# Nanobody replacements against Plasmodium IF-3

The nanobody covers a mostly helical surface of Plasmodium translation initiation factor IF-3, where hydrophobic side chains lie among amides and charged groups, near a lysine-rich tail. All structures here are modelled, and each effect on binding comes from a computed assessment of the interface rather than an experiment.

Target: MKQLKMKSENKTVKQLRITPRIGANDLLIKINSAKQFLIGRHRVKFILTLKGREYTNIENVKKIFNKISEELKPYGNSETMRHSGNVVSQLFNLKAKKKN

Starting nanobody: QVQLQESGGGLVQPGGSLRLSCAASGDRSSILDVGWYRQSPGKQRELVATIFSGGGIAHVYSVKGRFTISRENAKNAWYLQMNSLKPEDTGVYYCHAIYMPFFESWGQGTQVTVSS

Predicted structure:
Amino acid sequence: MKQLKMKSENKTVKQLRITPRIGANDLLIKINSAKQFLIGRHRVKFILTLKGREYTNIENVKKIFNKISEELKPYGNSETMRHSGNVVSQLFNLKAKKKN
Amino acid sequence: QVQLQESGGGLVQPGGSLRLSCAASGDRSSILDVGWYRQSPGKQRELVATIFSGGGIAHVYSVKGRFTISRENAKNAWYLQMNSLKPEDTGVYYCHAIYMPFFESWGQGTQVTVSS
């Protein structure tokens, strides 16, 4: 097996799409994927697209992103949540590797 | 380091049950999340179920209601109870752990074969 070569700390940004109606089970599945991407040294961006009447659910959207941030806190550093047009997103950057 | 060893695989008829076990050794107190994954021939390894350190549990849709992930803290062991097995459940099942500070480990896998 060829030795792993890391040309960049930010190989790619892995995107995870969610909806405002995402259920708890499915959200945990997305969070699980995010954890593995961060361990694999990929930055992770959660993307939520609002449609029509969903614009009135911004507080629920904030709750979803807060839950994601809390679950990912050991794994990555969150940037401020962004709301642009009908898209709400949050980027999670890599933390420095710990040594013991 | 955390080492994982799966057991409990085998050959079973459709409708049958199996219980997979994952035993952890090494620095087990650092384990945060444990999950079961499977890989069918010619396919990519896919999540089956996961249990987070805080107790959150998720199962993928194709196994909800049939499979149950659980944890036995006293033994540092995790289980996957598989009921109502179908031929499409055939594959190698892997235990996966995420542990502090920021590492992961995979077991060697245990074969599950569901055939008529």
């Amino acid at each position: 097996m060829k030795q792993l070569k890391m040309k960049s700390e930010n190989k790619t940004v892995k995107q995870l799409r969610i909806t405002p109606r995402i259920g708890a089970n499915d959200l945990l599945i997305k969070i699980n994927s995010a954890k593995q991407f961060l361990i694999g040294r990929h930055r992770v961006k959660f993307i939520l697209t609002l449609k029509g009447r969903e614009y009135t659910n911004i507080e629920n959207v904030k709750k979803i992103f807060n839950k994601i941030s809390e679950e990912l806190k050991p794994y990555g550093n969150s940037e401020t949540m962004r709301h642009s047009g009908n898209v709400v997103s949050q980027l999670f950057n890599l933390k420095a590797k710990k040594k013991n | 380091q955390v080492q994982l060893q799966e057991s409990g695989g085998g050959l079973v008829q459709p409708g049958g049950s199996l219980r997979l076990s994952c035993a952890a050794s090494g620095d087990r107190s650092s384990i945060l999340d444990v999950g079961w994954y499977r890989q069918s021939p010619g396919k990519q390894r896919e999540l089956v179920a996961t249990i987070f350190s805080g107790g959150g549990i998720a199962h993928v849709y194709s196994v909800k209601g049939r499979f149950t992930i659980s944890r036995e803290n006293a033994k540092n062991a995790w289980y996957l109870q598989m009921n109502s097995l179908k031929p499409e459940d055939t594959g190698v099942y892997y235990c996966h752990a995420i542990y502090m500070p920021f590492f992961e480990s995979w077991g060697q896998g245990t074969q599950v074969t569901v055939s008529s």

Residues are numbered sequentially along each chain, not by an antibody scheme. Each candidate is made from the incumbent, the best design so far, which changes only when a candidate scores above it.

1. A58D replaces a CDR2 alanine that rests against target Asn25 and Leu28. The candidate scores far below the incumbent. No reliable pose emerges, possibly because a carboxylate is costly to bury beside a leucine.

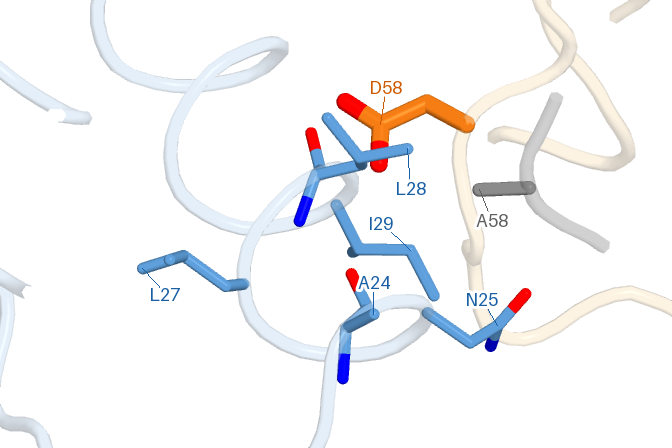
A58D laid onto the earlier pose, with the old side chain gray, the new one orange and target residues, including Asn25, Leu28 and Ile29, blue. Dashes in these pictures mark polar contacts in a single prediction; some don't hold up in repeat predictions, and the text doesn't count them.

2. D33F puts an aromatic ring in CDR1, where aspartate forms a salt bridge with target Lys35. This is expected to hurt binding greatly. The nanobody cannot be placed with confidence, and the lost charge pairing is a likely cause.

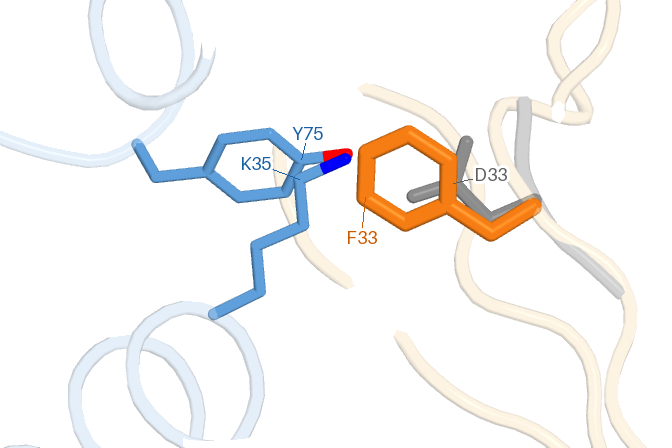
D33F laid onto the earlier pose, beside target Lys35 and Tyr75.

3. A58L enlarges the alanine next to target Asn25 and Leu28 while keeping it nonpolar. It scores far below the incumbent. The leucine meets target Leu28 and Ile29, and binder Tyr61 gains a hydrogen bond to target Asp26. However, binder Tyr37, Leu47 and Thr50 lose their respective contacts with target Gln36, Ile29 and Asn32, suggesting that the bulk shifts the nanobody on the helix.

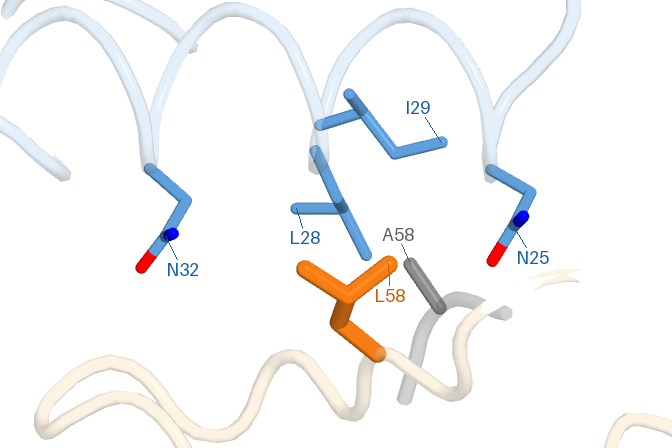
A58L with target Asn25, Leu28, Ile29 and Asn32.

4. D33A trims the CDR1 partner of target Lys35 to a methyl group. The result falls far below the incumbent, with no dependable pose. Since alanine adds no bulk, the missing carboxylate is a better explanation than crowding.

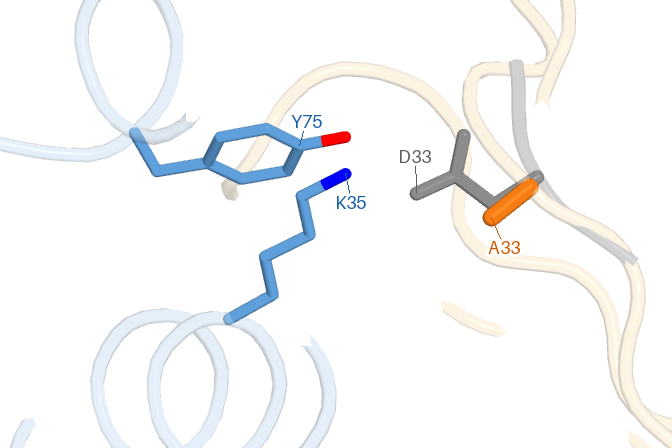
D33A superimposed on the earlier pose, near target Lys35 and Tyr75.

5. D33I exchanges the same salt-bridging aspartate for a branched hydrocarbon. The replacement is expected to hurt severely. The binding mode is uncertain, but nonpolar packing apparently cannot stand in for the attraction to target Lys35.

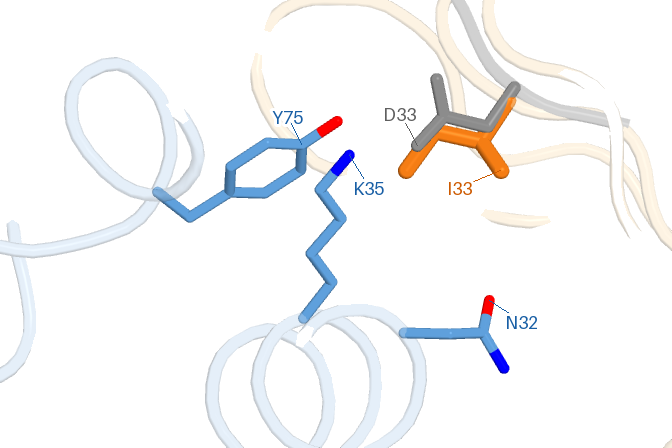
D33I on the earlier pose, with target Asn32, Lys35 and Tyr75.

6. F52G removes a CDR2 ring that lies across target Leu28, Ile31, Asn32, Lys35 and Glu71. The candidate scores far below the incumbent and has no convincing pose. Glycine probably leaves a hollow in the interface and may also loosen the loop.

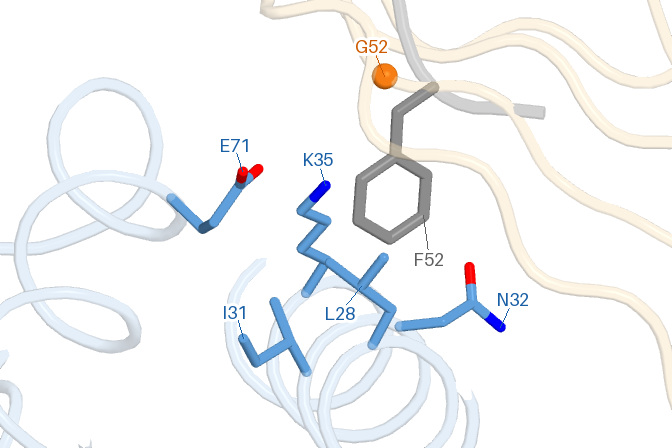
F52G with target Leu28, Ile31, Asn32, Lys35 and Glu71.

7. P101E places an acid in CDR3, at a proline with no consistent target contact. It scores above the incumbent and is carried forward. Glu101 lies against target Pro74 and Tyr75 and forms a salt bridge with target Lys98. Binder Phe102 also reaches that lysine, while binder Ala58 loses target Leu28. The new charge pair plausibly drives the gain, though freeing the backbone from proline may contribute.

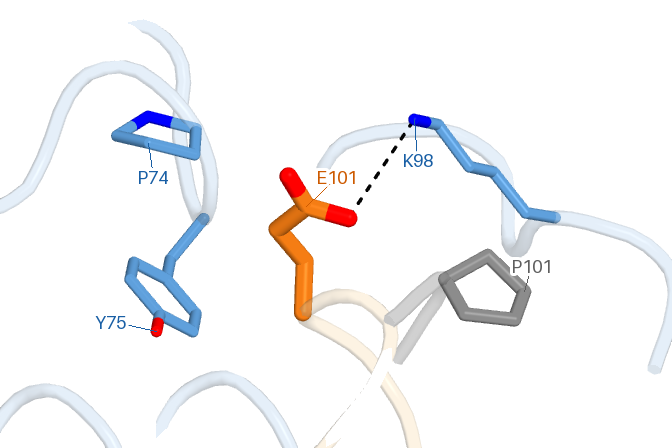
P101E with target Pro74, Tyr75 and Lys98, the old binder laid onto the new pose.

8. T50Q lengthens a CDR2 threonine that sits against target Asn32. Compared with the incumbent, now carrying Glu101, this is expected to hurt greatly. No trustworthy pose results, perhaps because glutamine needs more room than the helix leaves.

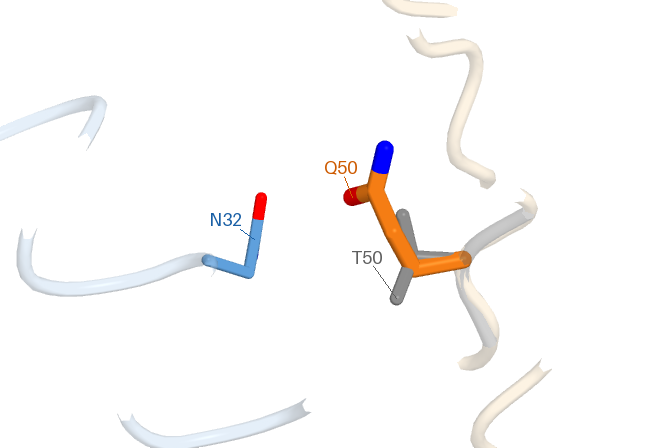
T50Q beside target Asn32.

9. F103R swaps in arginine for a CDR3 ring that contacts target Lys99 and Asn100. It scores below the incumbent. The arginine finds no stable partner, and binder Ile98, Glu101 and Phe102 lose target Lys35, Pro74 and Lys98, respectively. Losing the ring may unsettle the loop, and a positive charge is probably unwelcome among the tail's lysines.

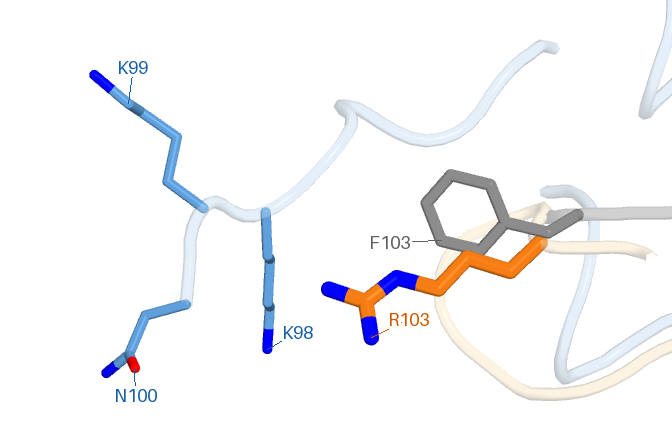
F103R with target Lys98, Lys99 and Asn100.

10. F103L puts a smaller, uncharged side chain in place of the ring on target Lys99 and Asn100. The replacement is expected to hurt. Leucine makes no lasting contact, and binder His96, Ile98 and Phe102 lose target Gln36, Lys35 and Lys98, respectively. Together with the arginine result, this points to the ring's size or flat shape as the useful feature.

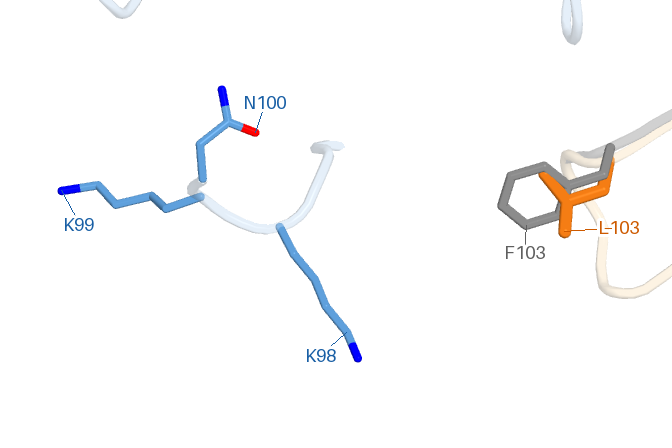
F103L with target Lys98, Lys99 and Asn100.

11. T50P introduces proline where threonine meets target Asn32. The candidate lands far below the incumbent, and its placement is unresolved. Proline lacks a backbone amide hydrogen and may distort the strand, besides giving up the threonine's fit.

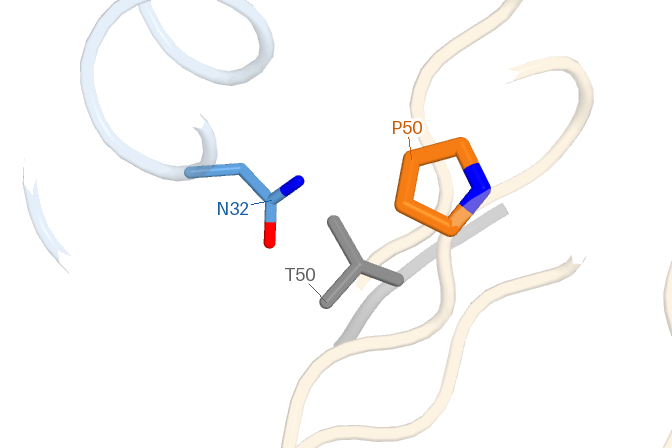
T50P beside target Asn32.

12. L32I moves the branch point of a CDR1 leucine that only grazes target Tyr75. It scores far below the incumbent. Isoleucine grazes the same tyrosine, while binder Ile98 loses target Lys35 and binder Phe102 loses target Lys95. An indirect effect on CDR3 is possible, but the contacts do not explain so large a drop.

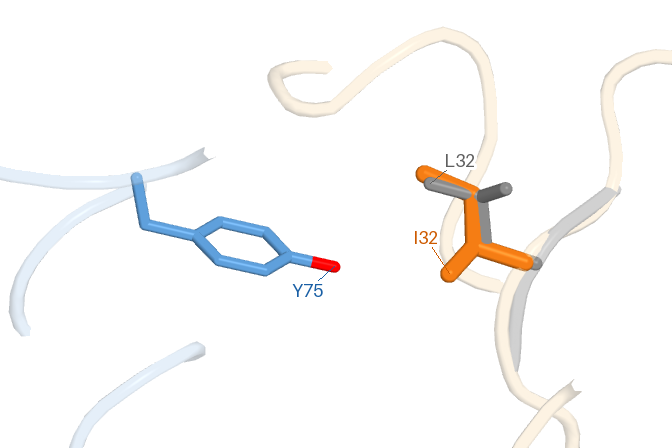
L32I near target Tyr75.

13. A58R brings a long, positive side chain to the alanine that now touches only target Asn25. This is expected to hurt badly, and no credible pose is found. With acidic, nonpolar and basic replacements all faring poorly, limited space is the simplest inference.

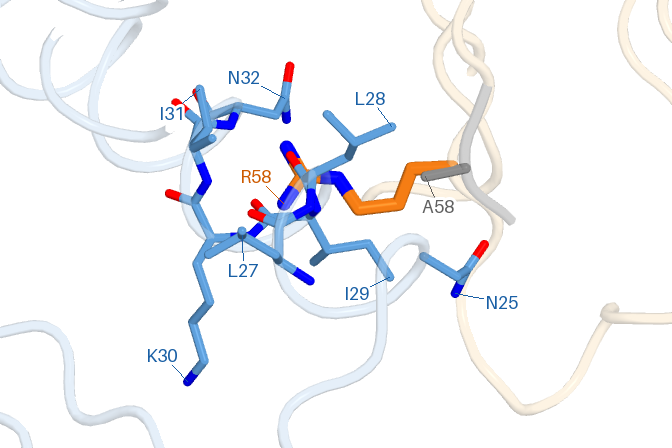
A58R laid onto the earlier pose, with target Asn25, Leu28, Ile29 and Asn32.

14. D33G strips away the side chain paired with target Lys35. The candidate scores far below the incumbent, without a settled pose. Every replacement tried here removes the negative charge, which supports the salt bridge as the common factor.

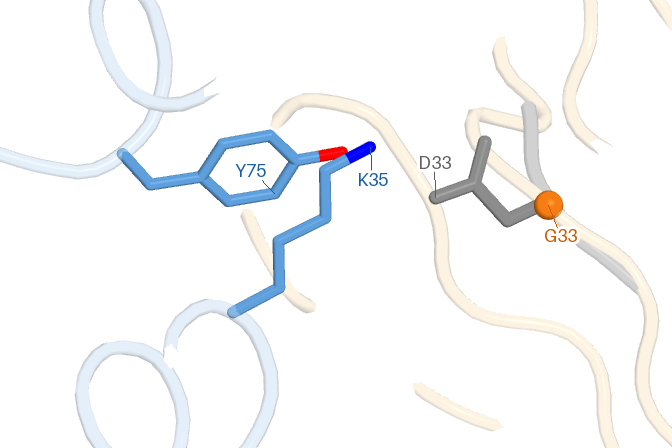
D33G on the earlier pose, near target Lys35 and Tyr75.

15. I57P replaces a CDR2 isoleucine that lightly brushes target Asn25 and Leu28. It is expected to hurt greatly. The complex is poorly defined, and with so little direct contact at stake, proline probably acts by distorting the backbone leading to binder Ala58 and His59.

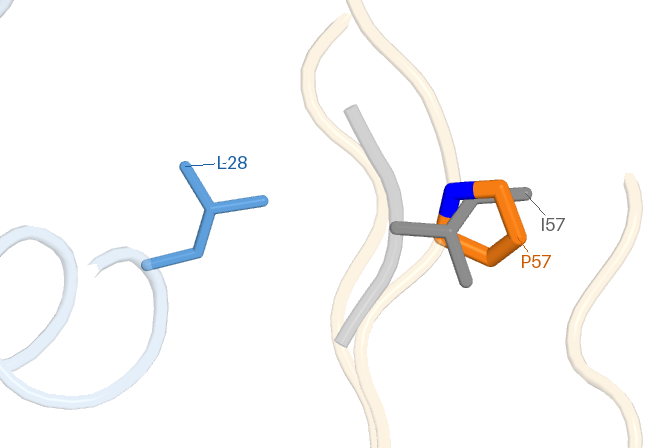
I57P superimposed on the earlier pose, beside target Leu28.

16. F102L shrinks a CDR3 ring that lies against target Lys95, Lys97 and Lys98. The result scores below the incumbent. Leucine contacts target Tyr75 instead, and binder His96 loses target Gln36. A smaller hydrocarbon seems to give up the tail without adequate compensation.

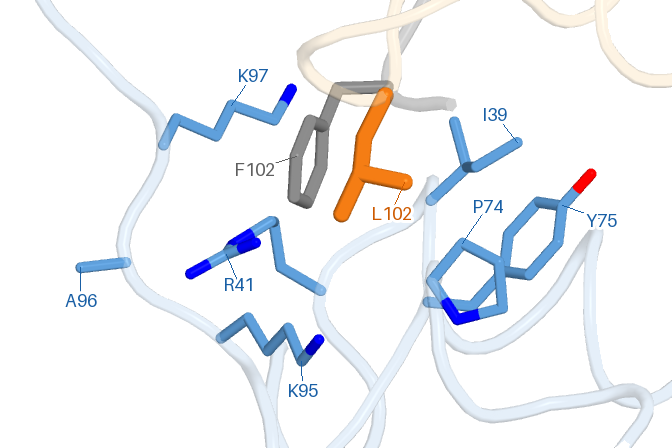
F102L with target Pro74, Tyr75, Lys95 and Lys97.

17. F102Q substitutes a polar amide for that ring on target Lys95, Lys97 and Lys98. It is expected to help, and joins P101E in the incumbent. Gln102 stays against target Lys97 and Lys98 and hydrogen-bonds to the latter's backbone. That bond, unavailable to a phenylalanine or leucine side chain, is the likely advantage.

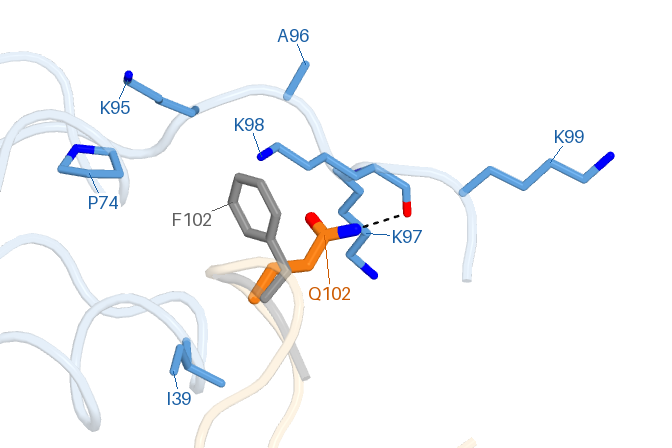
F102Q with target Lys95, Ala96, Lys97 and Lys98.

18. F52I puts a branched aliphatic side chain in place of the ring covering target Leu28, Ile31, Asn32 and Glu71. The candidate scores far below the incumbent. Isoleucine retains only target Leu28. Binder Ile98 loses target Lys35, and binder Glu101 loses both target Tyr75 and its salt bridge to target Lys98. The broad ring appears to seat the whole nanobody in a way that hydrophobicity alone cannot.

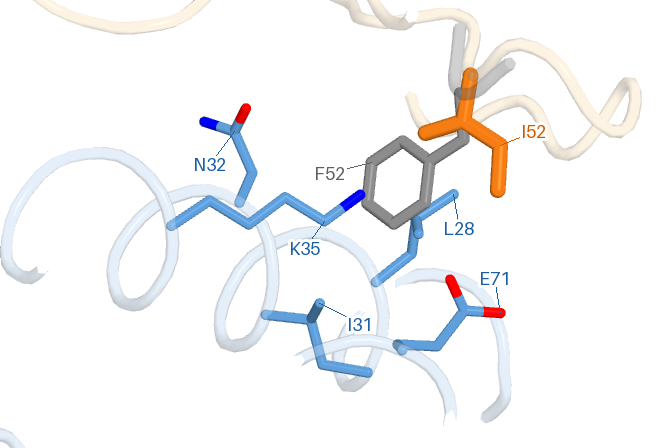
F52I with target Leu28, Ile31, Asn32, Lys35 and Glu71.

The best design carries P101E and F102Q. It scores far above the starting nanobody, and its interface is predicted with confidence.

Final nanobody: QVQLQESGGGLVQPGGSLRLSCAASGDRSSILDVGWYRQSPGKQRELVATIFSGGGIAHVYSVKGRFTISRENAKNAWYLQMNSLKPEDTGVYYCHAIYMEQFESWGQGTQVTVSS

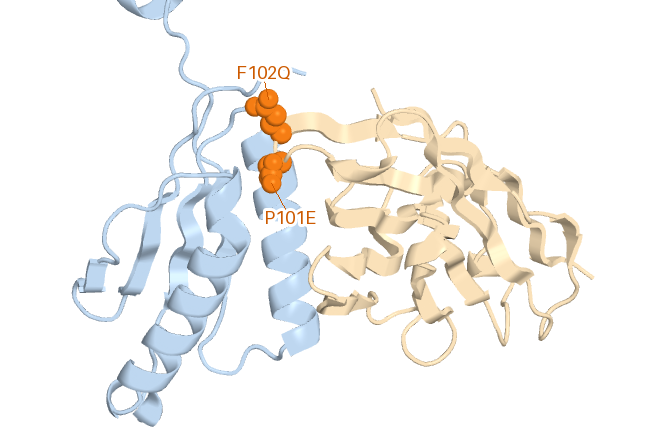
The final complex, with the target pale blue, the binder pale orange and the side chains changed by P101E and F102Q as orange spheres.

Against the target's helices, the predictions favor aspartate at binder position 33 to pair with target Lys35, and a broad aromatic ring at 52 over target Leu28, Ile31 and Asn32. They also favor compact side chains nearby, threonine at 50 and alanine at 58. Other modelled contacts remain untested by replacement: binder Tyr37 hydrogen-bonds to target Asn32 and Gln36, binder His59 makes a backbone hydrogen bond with target Asn25, and binder Ile98 covers target Lys35, Ile39 and Tyr75.

Along the lysine-rich tail, where both gains arise, the predictions favor an acid at binder position 101, an amide able to reach the target backbone at 102, and an aromatic ring at 103. They disfavor neutralizing binder Asp33, enlarging Ala58, lengthening Thr50, removing the rings at 52 or 103, and placing leucine at 102 or proline at 50 or 57. They also favor leaving binder Leu32 alone, even though it has little direct contact with the target.